A nanobody against a rhodanese-related sulfurtransferase

The surface this nanobody covered was a patch of strands and neighbouring loops on a rhodanese-related sulfurtransferase from Eubacteriales. It mixed aromatic and aliphatic side chains with charged groups and exposed backbone.

Target sequence: MDQIEWLEKWYQKTCNGHREHFYGIEIGTLDNPGWYINIDLRETQYESLKMDEIKKEGDCDWMRCVISDGIFKGVGDCLKLKEIIQVFKPANKKSIGN

Starting nanobody: EVQLLESGGGLVQAGDSLRLSCAASGRTFSTYSMGWFRQAPGKEREFVAAITWFGGNTYYADSVKGRFTISRDNAKNTVYLQMNSLKPEDTAIYYCAAKDLFNPRPAYSEEGYKYWGQGTQVTVSS

Computed backbone of the complex, before any changes:
């Protein structure tokens, strides 16, 4: 299973003809160095998603992920892009109860 | 939310050294990168130095490389700027600033820094 393919399908599933003109997914690099991923959840079925903050605080092995103001925010070192998506996947399943 | 308080400014002679301190207070859920900026009379505020919370990476403006050293004491939640070989051109108000780890703006860009101290004056006479 490809994490990029999963994220592509998640994005397709959350498009509703309206929200994708205002909100989206942003991926880029940090000058720390590292990666960031912001996934806006507003106007999706995941808008109320909650998660406990994920922390890894090693010098060469760091990552943090939170949900704040309806946005999943992940940051990590140069080798964390895939792992940040892996954090988002399980958090997504937990919110779909009820 | 972070409150920042600079100290250590003053009047010194060219060639002297001075150490600025920035105490951060307030409870936060995230680690901040810390930066020093300065504004001379009649000039725009400019980047001086920054330090990350993890990895200990430091960044310096070209005009201060080799003369200034940024450091942090995590136990005291305090950032320092050691300024050696001071020149009249270093005369400015020096500001401490904090940037959220999740903010992707570069360390030299003041737009990425959400919290700012009130500044401390450094005056270097010739």
């Amino acid at each position: 299973m490809d994490q990029i393919e999963w994220l592509e399908k998640w994005y397709q599933k959350t498009c509703n003809g309206h929200r994708e003109h205002f909100y989206g997914i942003e991926i880029g690099t940090l000058d720390n160095p590292g990666w960031y991923i912001n996934i806006d959840l507003r106007e999706t079925q995941y808008e109320s998603l909650k998660m406990d903050e994920i922390k890894k605080e090693g010098d060469c092995d760091w990552m943090r992920c939170v949900i704040s103001d309806g946005i999943f925010k992940g940051v990590g070192d140069c080798l964390k892009l895939k792992e940040i998506i892996q954090v988002f996947k399980p958090a997504n399943k937990k919110s779909i109860g009820n | 939310e972070v409150q920042l308080l600079e100290s250590g400014g003053g009047l010194v002679q060219a060639g002297d050294s001075l150490r600025l301190s920035c105490a951060a207070s307030g409870r936060t859920f995230s680690t901040y990168s810390m930066g020093w900026f300065r504004q001379a009379p009649g000039k725009e505020r400019e980047f001086v130095a920054a330090i990350t919370w993890f990895g200990g990476n430091t960044y310096y403006a070209d005009s201060v490389k080799g003369r200034f050293t940024i450091s942090r004491d995590n136990a005291k939640n305090t950032v320092y700027l050691q300024m050696n070989s001071l020149k009249p051109e270093d005369t400015a108000i020096y500001y401490c600033a904090a940037k959220d780890l999740f903010n992707p703006r570069p360390a030299y860009s003041e737009e990425g820094y959400k919290y700012w101290g009130q500044g401390t004056q450094v005056t270097v006479s010739s």

Every structure and binding outcome here came from computation, and nothing was measured. Residues are numbered sequentially along each chain, not by an antibody scheme. All substitutions were in the binder, and each mutant was compared with its parent, the best design up to that point.

1. The first mutant combined Y59F and L101K. In CDR2, Y59 had hydrogen-bonded to the backbone of target D31, while L101 in CDR3 lay against target R64 and V75. Compared with the parent, the mutant showed a predicted loss of affinity. It had no reliable pose, so neither the missing hydroxyl nor a positive charge near R64 could be blamed individually.

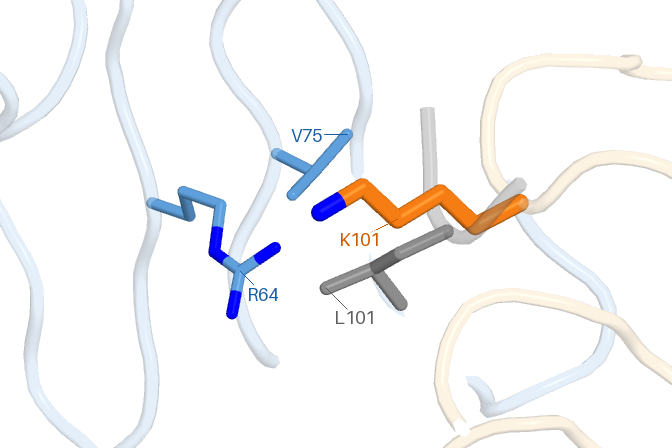
L101K beside target R64 and V75, with the old side chain gray, the new one orange and target residues blue. Throughout, dashed lines are the polar contacts of just the one model drawn; some don't hold up in repeat predictions, and the text doesn't count them.

2. Next came G55Y in CDR2 and A107N in CDR3. G55 had grazed target D59, and the backbone of A107 bonded to target D31. With both included, the binder was expected to track the parent closely. Y55 reached target P33 and C60, and N107 added packing and another hydrogen bond to target D31. The extra contacts brought no net benefit, and the parent stayed.

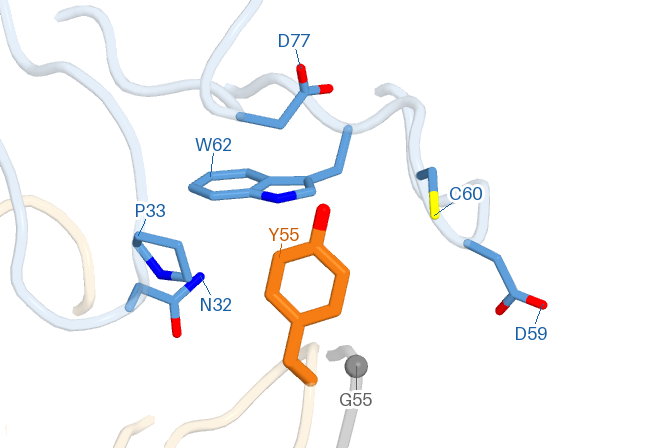
G55Y near target P33, D59 and C60.

3. Y59T and P106D changed two neighbours of target D31: the tyrosine bonded to its backbone, and a CDR3 proline that just brushed it. Modelling suggested poorer binding and gave no dependable pose. Threonine may have been too short, or the new aspartate may have repelled the target's.

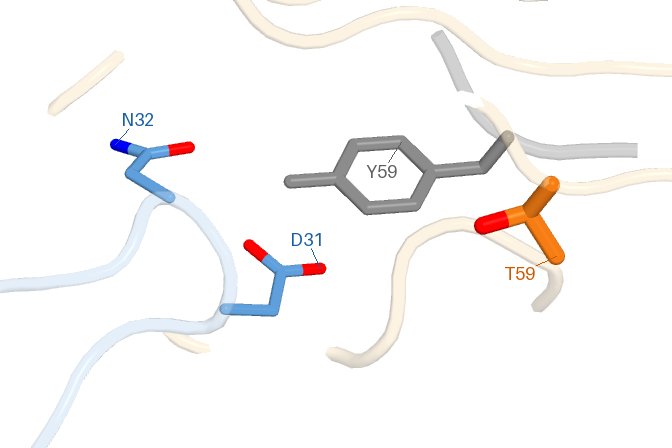
Y59T beside target D31 and N32.

4. This mutant carried F29K, F54L and L101Q. F29 in CDR1 had no lasting contact, F54 in CDR2 rested on target W62, and L101 on target R64 and V75. Together, the substitutions weakened the predicted interaction. With no trustworthy pose, the contacts could not say which mattered.

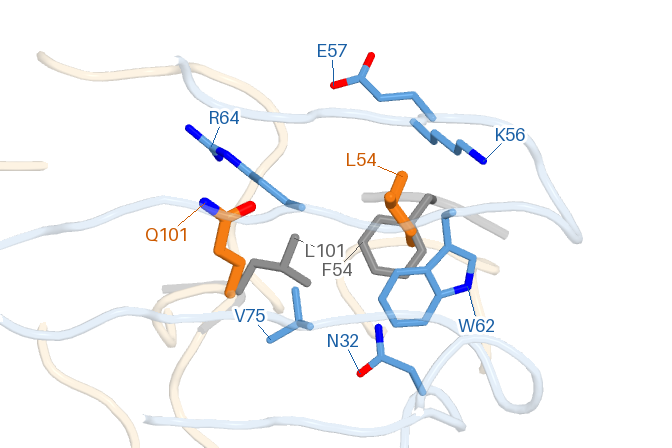
F54L and L101Q with target W62, R64 and V75.

5. T31D replaced a CDR1 threonine that hydrogen-bonded to target R64. The result was a predicted gain in affinity. The aspartate formed a salt bridge with R64, likely adding charge attraction to an existing polar contact. This mutant became the parent.

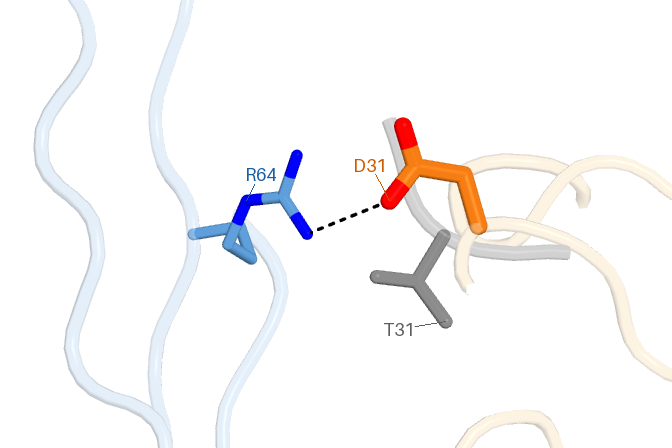
T31D beside target R64.

6. F54K, L101Y and N103V came together. F54 had leaned on target E57 and W62, L101 on target R64, and N103 in CDR3 had no regular partner. The combination probably impaired binding, by the prediction, and no pose was convincing. Altering two hydrophobic contacts at once may have been too disruptive.

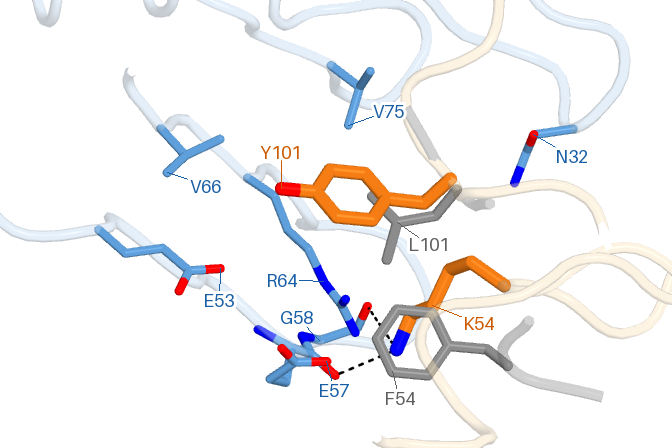
F54K and L101Y near target E57, R64 and V75.

7. T52I and P106R changed a CDR2 threonine lying against target N32 and the proline at the edge of target D31. Relative to the parent, the binder showed a large gain in predicted affinity. I52 kept the N32 contact, while R106 lay along target D31 and hydrogen-bonded to both the side chain and backbone of target T29. Arginine's reach offered a plausible explanation, although isoleucine may have contributed. Both were carried forward.

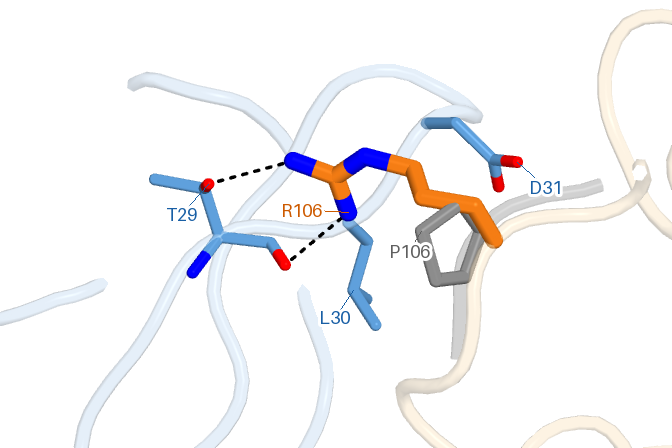
P106R with target T29, L30 and D31.

8. L101D replaced the leucine resting on target R64. With it, the binder was expected to fall far short of the parent. Yet D101 still touched R64 and formed a salt bridge with it, and binder D31 gained another with target K55. The contacts alone did not explain the loss, but stripping water from a carboxylate at a nonpolar spot may have cost more than the bridges returned.

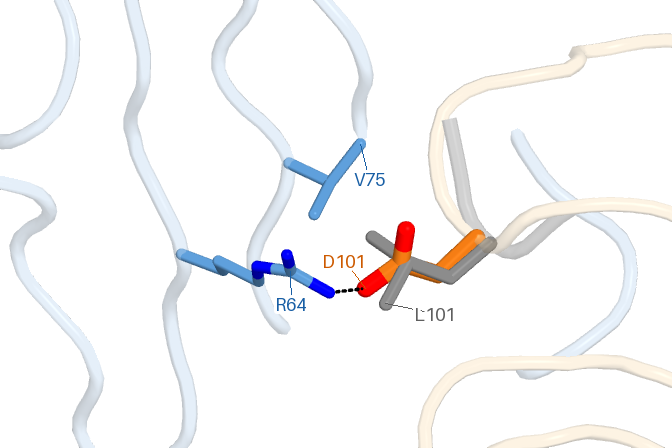
L101D beside target R64 and V75.

9. The next substitutions were N57K, F102Y and N103D. N57 in CDR2 had bonded to the backbone of target N32, F102 in CDR3 sat against target R64, V66, K73 and V75, and N103 had no steady partner. The calculation suggested better binding. K57 lost the hydrogen bond and D103 remained unengaged, but Y102 kept the ring's packing and added hydrogen bonds to target E53 and the backbone of target C65. Its hydroxyl was the likeliest contributor, though it was not tested alone. All three entered the parent.

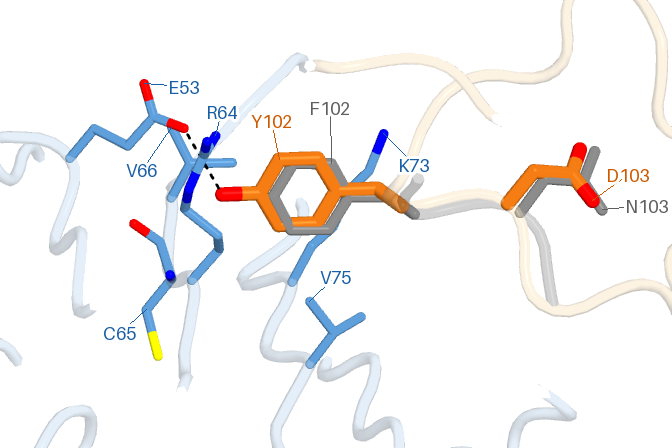
F102Y and N103D near target E53, R64, C65, V66, K73 and V75.

10. P104T replaced a CDR3 proline that met target Y36. It left the predicted interaction about where it was. Threonine made the same contact, suggesting that the proline ring was dispensable, and the parent was retained.

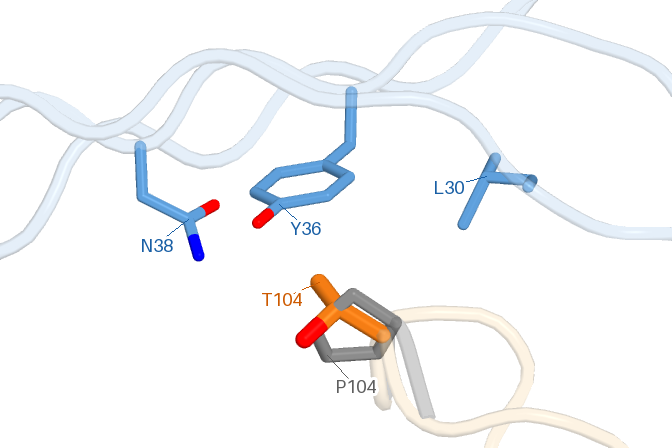
P104T beside target Y36.

11. K57T changed a lysine that only skimmed target N32. Predicted affinity came out level with the parent's. Threonine restored the hydrogen bond to the N32 backbone, which was apparently worth little, so the lysine stayed.

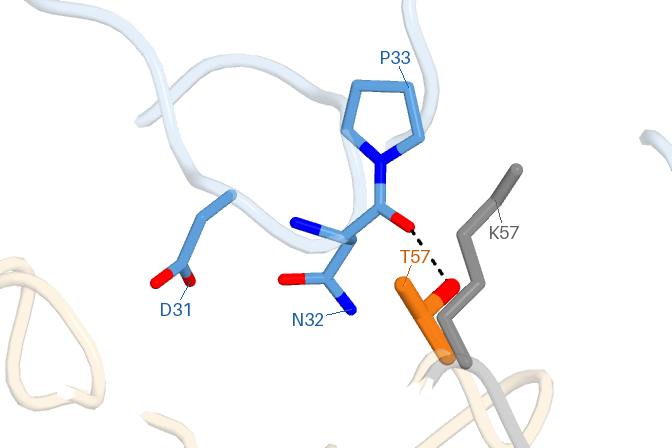
K57T near target D31, N32 and P33.

12. K57T returned with L101V and A107S, at positions that had touched target N32, R64 and D31 respectively. In the model, the trio probably made no difference to binding. T57 bonded to the N32 backbone, V101 still met R64, S107 added a hydrogen bond to target D31, and binder D31 bridged to target K55. A smaller hydrophobic residue seemed acceptable at 101, but the parent was unchanged.

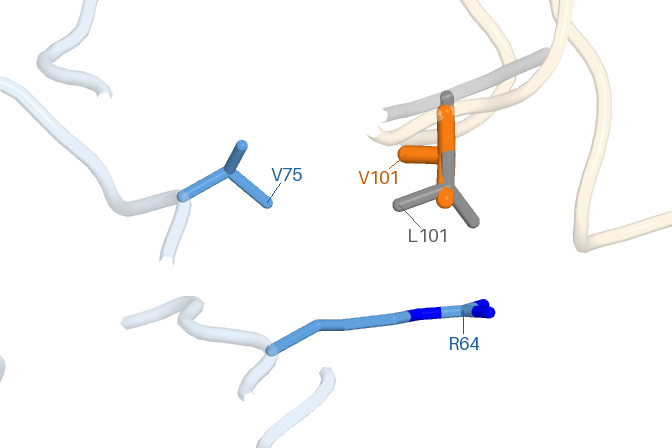
L101V beside target R64 and V75.

13. A107T replaced the alanine whose backbone bonded to target D31. Against the parent, this binder showed a predicted loss of affinity. T107 added a hydrogen bond to that aspartate and binder Y59 gained one to the backbone of target N32, but binder R106 lost its bond to the side chain of target T29. Serine and asparagine had been tolerated in combinations, so threonine's branching near the backbone may have displaced the loop.

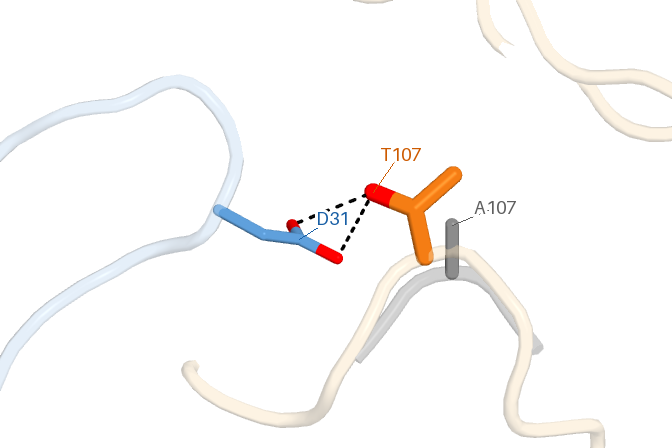
A107T beside target D31.

14. Y59T, Y102F and R106H changed residues that hydrogen-bonded, respectively, to target D31, to target E53 and C65, and to target T29. With all three, the binder was expected to underperform the parent by a wide margin. T59 lost steady contact, while F102 and H106 kept packing but none of those bonds. Their combined removal likely explained the drop.

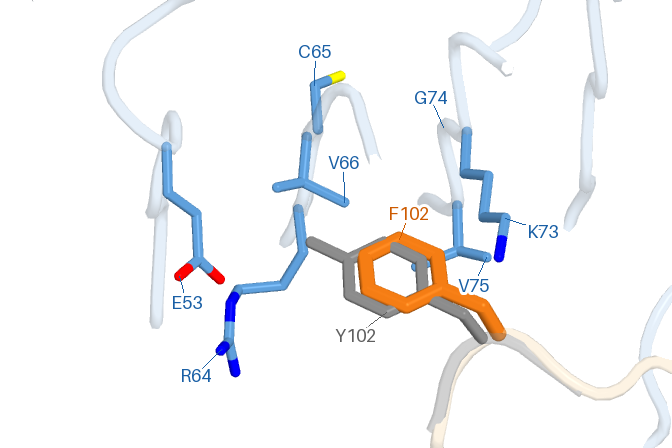
Y102F with target E53, R64, C65, V66, K73 and V75.

15. F54Y and Y102D altered two rings, one lying on target E57, G58 and W62, the other bonded to target E53 and C65 and packed across the strands. Modelling suggested much poorer binding. Y54 still met E57 and W62, but D102 made only glancing contacts. Binder D31 also came close to the like-charged target E53, and binder R106 lost a bond to target T29. Losing the ring at 102 was the most plausible cause.

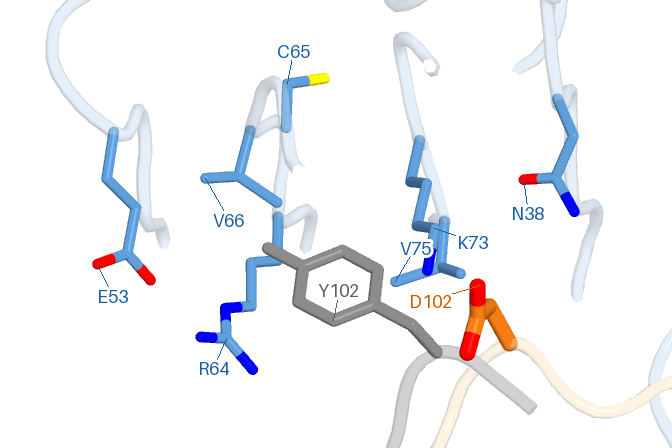
Y102D near target E53, R64, V66, K73 and V75.

16. F54L, now alone, replaced the ring against target E57, G58 and W62. It left the computed interaction essentially unchanged. Leucine kept only the W62 contact, which seemed sufficient in this background, and the parent stayed.

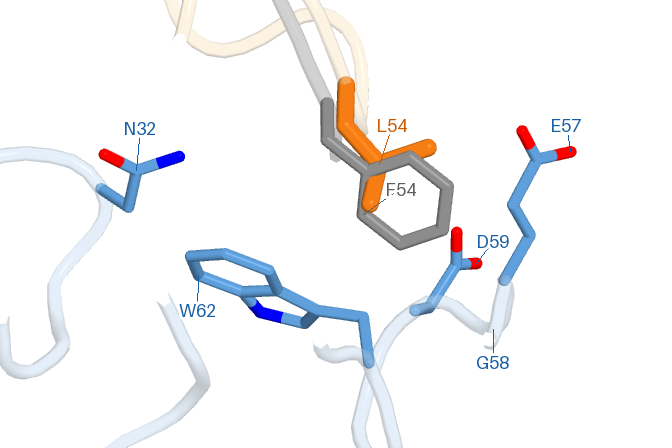
F54L near target E57, G58 and W62.

17. S109D changed a CDR3 serine with no persistent target contact. Predicted affinity matched the parent's. The aspartate also found no partner, which probably explained the indifference, and it was not kept.

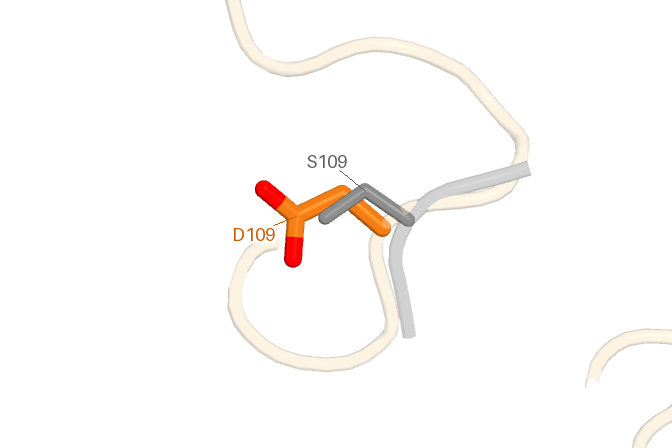
S109D, with no target residue close enough to be drawn.

The best design was mutant 9, carrying T31D, T52I, N57K, F102Y, N103D and P106R. Its interface was modelled with confidence, and its predicted binding was far better than the starting nanobody's.

Final nanobody: EVQLLESGGGLVQAGDSLRLSCAASGRTFSDYSMGWFRQAPGKEREFVAAIIWFGGKTYYADSVKGRFTISRDNAKNTVYLQMNSLKPEDTAIYYCAAKDLYDPRRAYSEEGYKYWGQGTQVTVSS

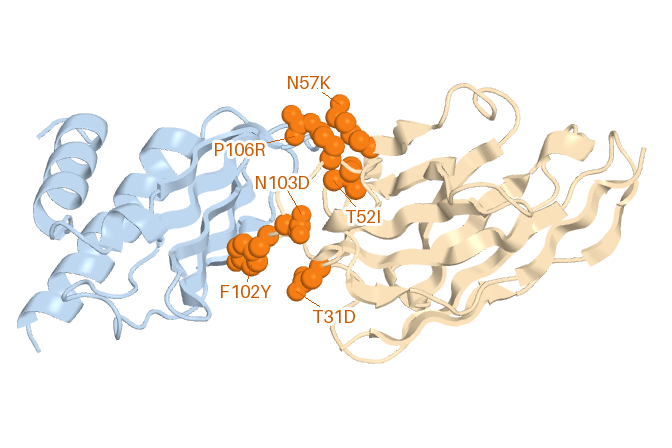
The final complex, with the target pale blue, the binder pale orange and side chains that differ from the start as orange spheres.

What did this target want? On its strands, the predictions favored an aspartate at binder position 31 to pair with target R64, an aliphatic residue at 101 to lie against that arginine, and a tyrosine at 102 to cover target V66, K73 and V75 while bonding to E53 and C65. Around target T29 to N32, they favored arginine at 106 together with isoleucine at 52, and alanine sufficed at 107. Y59 looked worth keeping, although it was only ever changed in combinations. Phenylalanine or leucine served at 54 against target W62, and positions 57, 104 and 109 accepted the alternatives tried.

The predictions argued against aspartate at 101, threonine at 107 and, less directly, removing the ring at 102. They also showed that an added hydrogen bond or salt bridge did not by itself make a better design.